# Minibinder variants against the Glk HTH domain

The target is the HTH rpiR-type domain of bifunctional protein Glk from Burkholderia pseudomallei.

Target sequence: SAVFERIRQMRDALTPAERRVADLALNHPRSIINDPIVDIARKADVSQPTVIRFCRSLGCQGLSDFKLKLATGLTGT

Starting binder sequence: KHRQAFKDQLKYMKEQGVSLATYNFVKLFKDDIVLDLGEDAEDAKVKAALEANREELQDLVDLDPGSAVYQEGLAVVSGLLD

This is the structural model for those sequences.
Amino acid sequence: SAVFERIRQMRDALTPAERRVADLALNHPRSIINDPIVDIARKADVSQPTVIRFCRSLGCQGLSDFKLKLATGLTGT
Amino acid sequence: KHRQAFKDQLKYMKEQGVSLATYNFVKLFKDDIVLDLGEDAEDAKVKAALEANREELQDLVDLDPGSAVYQEGLAVVSGLLD
Repeated sequence: SAVFERIRQMRDALTPAERRVADLALNHPRSIINDPIVDIARKADVSQPTVIRFCRSLGCQGLSDFKLKLATGLTGT
Repeated sequence: KHRQAFKDQLKYMKEQGVSLATYNFVKLFKDDIVLDLGEDAEDAKVKAALEANREELQDLVDLDPGSAVYQEGLAVVSGLLD
């Protein structure tokens, strides 16, 4: 889907910390959709601000916007 | 110099008995900056990273205004920039 392709395209341009979040999203997208930010950050081994920065680097307004786009991508759109 | 001020602030927080949750929350910001920029990064880049963290911390405070950890973390980063 568009969101997964965008993550793959920009992954190598992200900072190392942001890339950890990108990899979590690509490998375990349902974890991001279902988990609060504290658990997302813990699983990616980054700070919570880094999770927000990753979402903004993708062009999302924040984590909630990103979760919506991931959920849309998982439904096959 | 923002890198050294950050190190000094973490040491001060530990000495002052700030909650472990707040200390660890702030230490993770520093760890991410070090991961991304390295230990010897230019001060302007460290400052820019702190400015971005302040914006992101404000978002967290807005999502959970009752969180002392988020508010204290925002106060720490704001102090390092002032």

Every structure and outcome below reflects a computational view of the interface, not a laboratory measurement.

## 1. D32L/E55W

D32L/E55W is predicted to be strongly deleterious. In the starting binder, Asp32 on helix 2 hydrogen-bonds to target Ser47 and Thr50, including the Ser47 backbone, while Glu55 has no stable partner. The variant cannot be placed reliably. Leucine's inability to make those bonds is the likelier cause, though the edits are not separated.

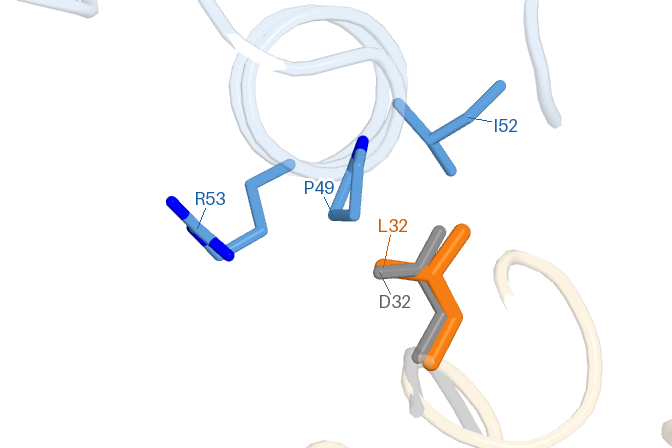
D32L near target Pro49, Ile52 and Arg53, with the old binder overlaid on the new pose (old side chain gray, new orange, target residues blue). Dashes in these pictures mark polar contacts in a single prediction; the text follows the consensus of the predictions, so the two can differ.

## 2. D59T

D59T is predicted to be neutral, so the parent sequence, the best design so far, stays unchanged. On binder helix 3, Asp59 forms a salt bridge with target Arg56. Threonine instead hydrogen-bonds to that arginine and touches target Ile52, apparently an even trade.

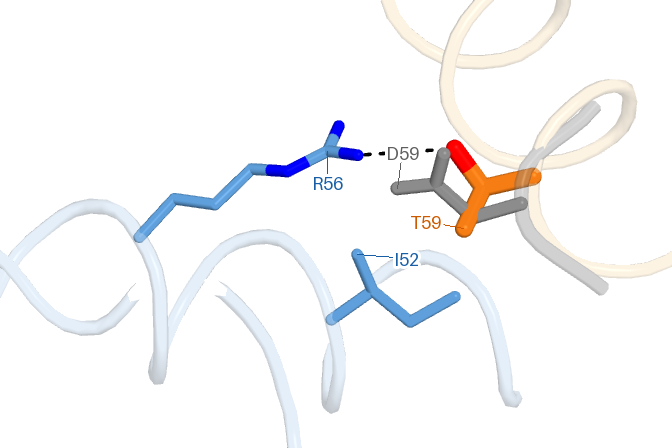
D59T beside target Ile52 and Arg56.

## 3. L28A/F29I

L28A/F29I ranks far higher and becomes the parent sequence. Binder Ala28 keeps leucine's contact with target Ser47. Binder Phe29 touches target Ser47 and Pro49, whereas Ile29 meets only the proline. Smaller side chains may let helix 2 settle more comfortably, but neither edit can be credited alone.

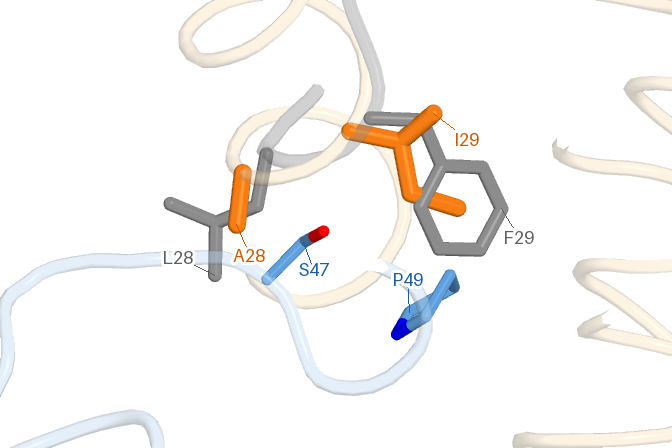
L28A/F29I with target Ser47 and Pro49.

## 4. F25H/D36G/L60Q

F25H/D36G/L60Q is predicted to impair binding severely. In the parent sequence, Phe25 rests against target Gln48, and Leu60 against target Gln48, Pro49 and Ile52. Binder Asp36 hydrogen-bonds to target Thr15 and the Ala17 backbone. The variant has no dependable pose, plausibly because it removes those bonds while making two hydrophobic positions more polar.

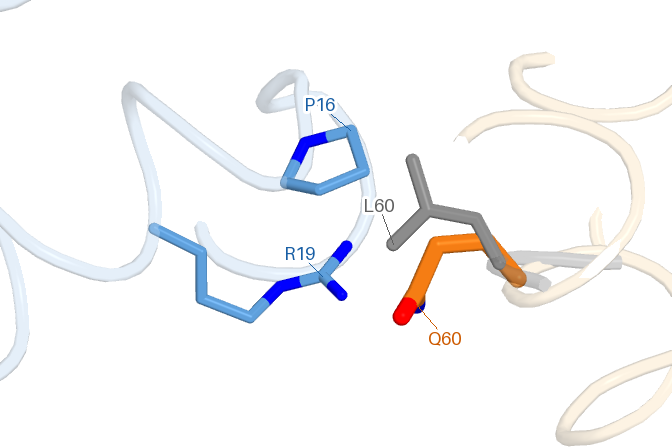
L60Q near target Pro16 and Arg19, with the old binder overlaid on the new pose.

## 5. D36F

D36F ranks far lower than the parent sequence. Phenylalanine still touches target Thr15 but loses both of aspartate's hydrogen bonds and its contact with target Pro16. Binder Leu35 and Asn53 also release target Arg20 and Arg53, respectively. A carboxylate suits the exposed backbone amides at the start of a helix, which probably explains why a nonpolar ring fares poorly here.

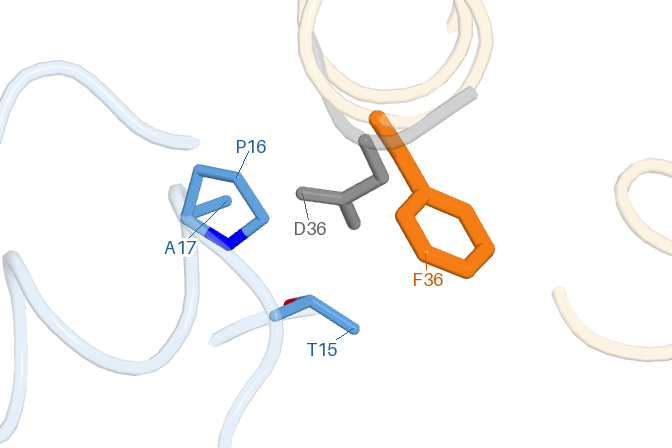
D36F beside target Thr15, Pro16 and Ala17.

## 6. H2R/I29L

H2R/I29L is predicted to be deleterious. Binder position 2 makes no lasting contact in either form. Leu29 still meets target Pro49, but binder Leu57 loses that proline and binder Leu60 loses target Gln48. Leucine's different branching may disturb neighboring packing, although H2R could contribute.

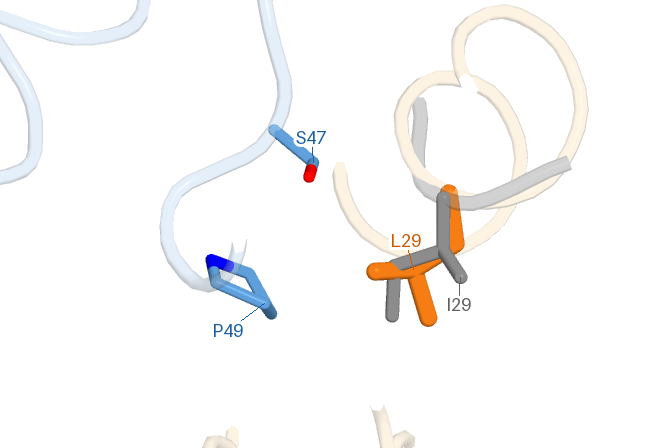
I29L with target Ser47 and Pro49.

## 7. I29W

With I29W, predicted binding is greatly impaired. Tryptophan retains the contact with target Pro49, but the surroundings shift: binder Leu60 reaches target Ile37, and target Arg53 exchanges its hydrogen bond to binder Asn53 for a salt bridge to binder Asp36. The bulky ring may force a poorer fit despite these new contacts.

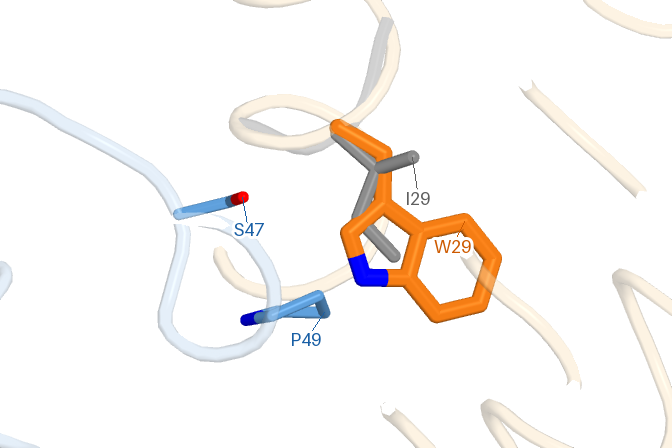
I29W with target Ser47 and Pro49.

## 8. I29A/N53D

I29A/N53D ranks far lower. Binder Ala29 loses target Pro49 and only grazes Ser47. Binder Asp53 turns a hydrogen bond with target Arg53 into a salt bridge, while binder Glu56 moves its own bridge from that arginine to target Arg56. Lost packing against the proline is a plausible cost, though not an isolated one.

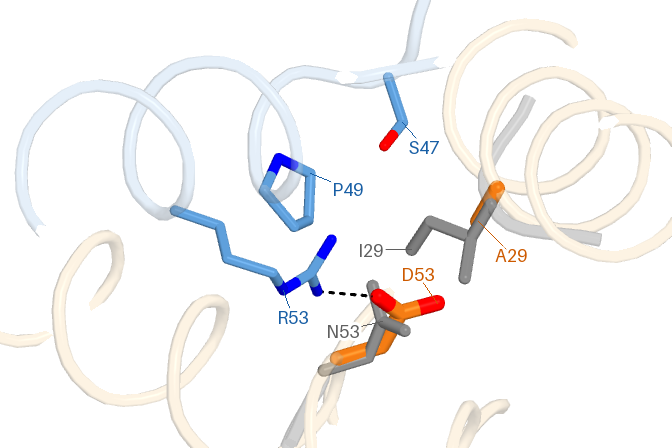
I29A/N53D with target Ser47, Pro49 and Arg53.

## 9. E56W/Y70S

The prediction for E56W/Y70S is strongly deleterious. Binder Trp56 still lies against target Pro49 and Arg53, but lacks glutamate's salt bridge to that arginine and its contact with target Ile52. Binder Ser70 loses tyrosine's packing and hydrogen bond with target Gln48, presumably for want of reach. Either edit could explain the drop.

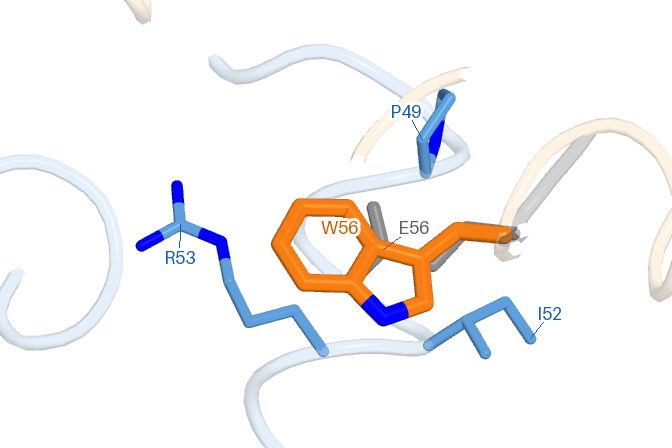
E56W beside target Pro49, Ile52 and Arg53.

## 10. I29Y/D59M

I29Y/D59M ranks far below the parent sequence. Binder Tyr29 leaves target Pro49 and merely brushes Ser47. Binder Met59 trades a salt bridge for packing against target Ile52 and Arg56, and binder Glu55 and Glu56 now pair with that arginine. Given the earlier edits at position 29, tyrosine is the likelier culprit.

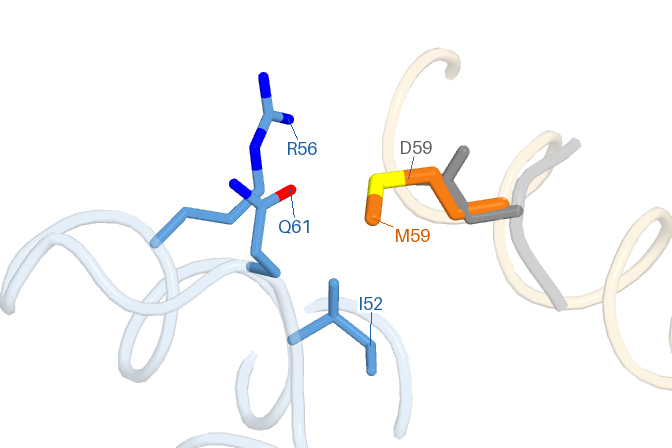
D59M with target Ile52, Arg56 and Gln61.

## 11. A28S/D36L

A28S/D36L is predicted to impair binding sharply. Binder Ser28 preserves the contact with target Ser47. Binder Leu36 touches target Thr15 without aspartate's hydrogen bonds, and binder Asp32 and Leu35 lose target Ala17 and Arg20, respectively. The resemblance to D36F suggests that position 36 needs polar chemistry.

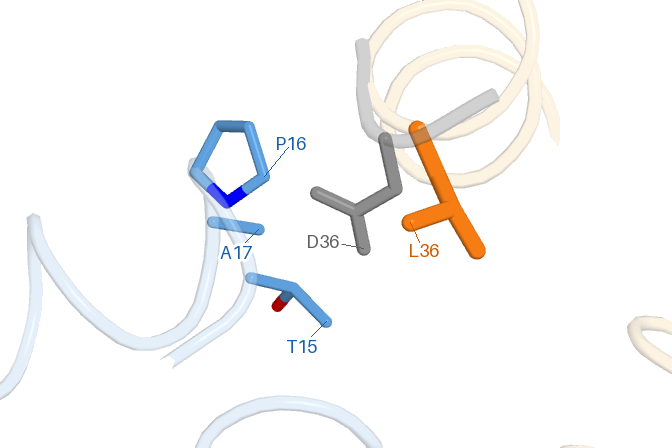
D36L beside target Thr15, Pro16 and Ala17.

## 12. D32L/N53E/D59E

D32L/N53E/D59E ranks far lower. Its placement is too uncertain to show whether the new glutamates keep their predecessors' links to target Arg53 and Arg56. Both variants carrying D32L lack a reliable pose, which suggests that the binder depends on aspartate's hydrogen bonds to target Ser47 and Thr50.

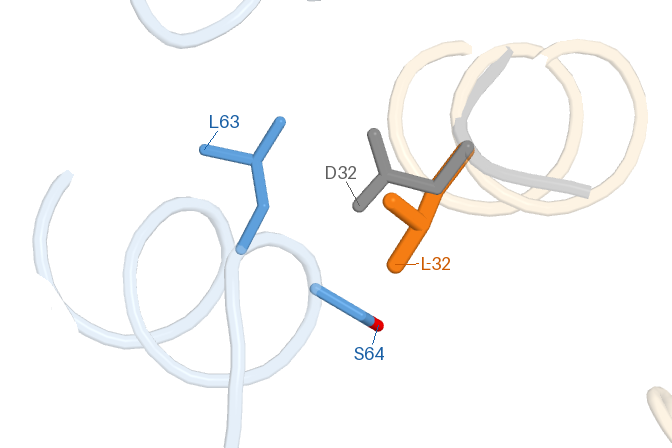
D32L near target Leu63 and Ser64, with the old binder overlaid on the new pose.

## 13. D36G/N53Q

D36G/N53Q is predicted to be highly deleterious. Binder Gly36 loses aspartate's hydrogen bonds and scarcely reaches target Pro16, and glycine also tends to destabilize helices. Binder Gln53 bonds to target Ser47 and Thr50 instead of Arg53, while binder Leu57 loses target Pro49. The new bonds apparently cannot offset these losses.

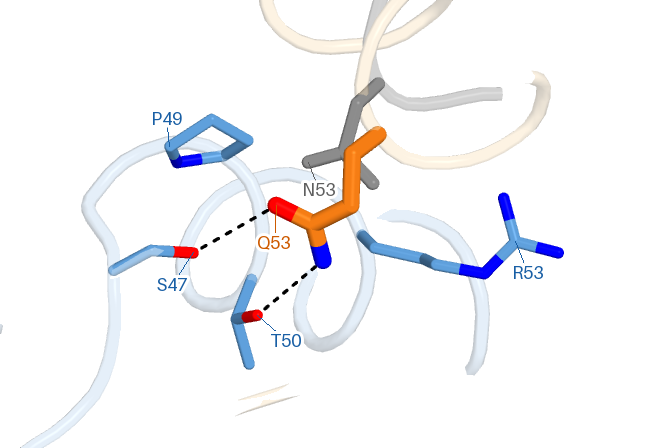
N53Q with target Ser47, Pro49, Thr50 and Arg53.

## 14. A52Q/D59I/D82Q

A52Q/D59I/D82Q is predicted to improve binding, and all three edits enter the parent sequence. Binder Gln52 gains a contact with target Arg53. Binder Ile59 lies against target Ile52 and Arg56, while binder Glu55 takes over the salt bridge to Arg56. Binder position 82, in a loop, has no persistent contact before or after. Adding packing while retaining a charge pair may explain the gain, but no edit is isolated.

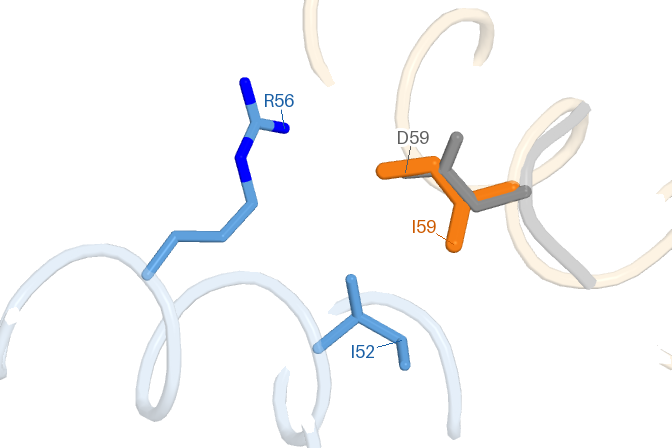
D59I beside target Ile52 and Arg56.

## 15. R3L

R3L ranks slightly higher and is carried forward. Neither arginine nor leucine at this position in binder helix 1 consistently touches the target, so the contacts do not explain the small gain.

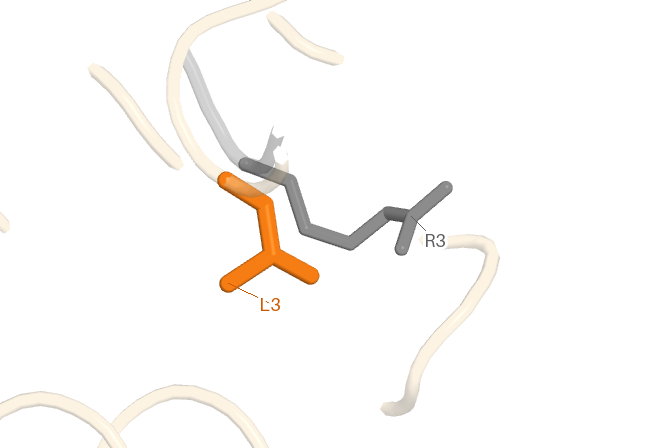
R3L, with no target residue near enough to draw.

## 16. F25Y/N53E/Y70D

F25Y/N53E/Y70D ranks lower. Binder Tyr25 keeps target Gln48 but loses Pro49, and binder Asp70 only skims Gln48, without tyrosine's hydrogen bond. Binder Glu53 and Asp36 both gain salt bridges to target Arg53. The reduced contact around target Gln48 and Pro49 may outweigh that extra charge pairing.

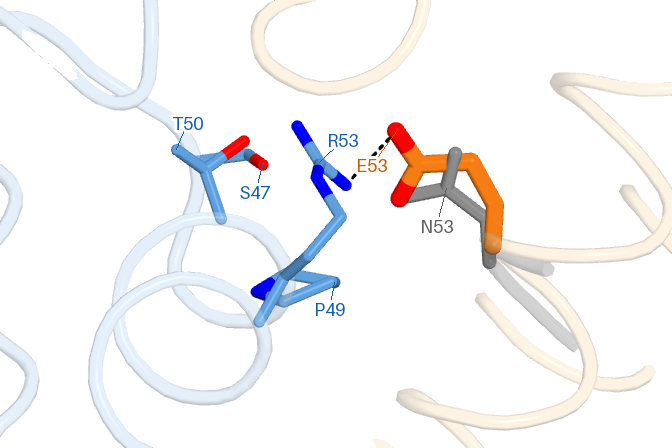
N53E with target Ser47, Pro49, Thr50 and Arg53.

## 17. N53D

N53D alone is predicted to be neutral and is not retained. The hydrogen bond to target Arg53 becomes a salt bridge, and binder Glu56 gains another with target Arg56. The cost of removing water from the charges may cancel their attraction. This result also points to I29A as the main liability in variant 8.

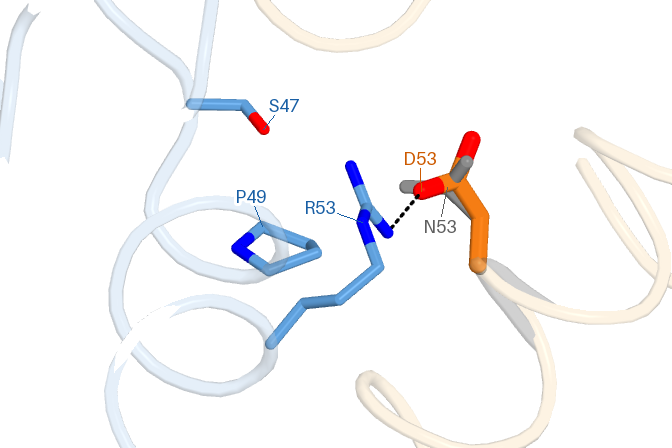
N53D with target Ser47, Pro49 and Arg53.

## What the predictions favor

The best design is variant 15, which carries R3L/L28A/F29I/A52Q/D59I/D82Q. It ranks far above the start, and its interface is predicted with confidence.

Final binder sequence: KHLQAFKDQLKYMKEQGVSLATYNFVKAIKDDIVLDLGEDAEDAKVKAALEQNREELQILVDLDPGSAVYQEGLAVVSGLLQ

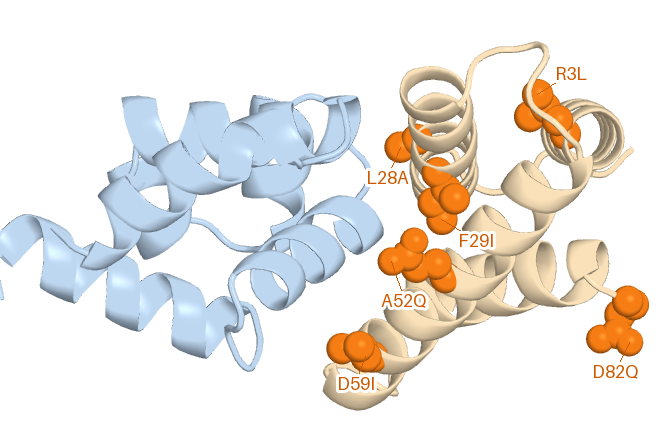
The final complex, with the target pale blue, the binder pale orange and side chains that differ from the start as orange spheres.

On binder helix 2, the predictions favor two short hydrogen-bond acceptors: Asp32 for target Ser47 and Thr50, and Asp36 for target Thr15 and the Ala17 backbone. Between them, binder Leu35 covers target Pro16, Ala17 and Arg20. Small Ala28 and branched Ile29 are the binder's favored pair against target Ser47 and Pro49.

Binder Phe25, Leu57, Leu60 and Tyr70 supply hydrophobic surface around target Gln48 and Pro49, with the tyrosine adding a hydrogen bond. Binder Glu56 pairs with target Arg53, which accepts either asparagine or aspartate at binder position 53. Binder position 59 needs no charge: threonine is tolerated, and isoleucine is favored in combination with Gln52 and Gln82.

The predictions disfavor variants that put hydrophobic residues at binder position 32 or 36, put glycine at 36, change the size or branching of Ile29, or shorten Tyr70, although much of this evidence comes from combined edits. Extra salt bridges alone bring no evident gain in predicted binding.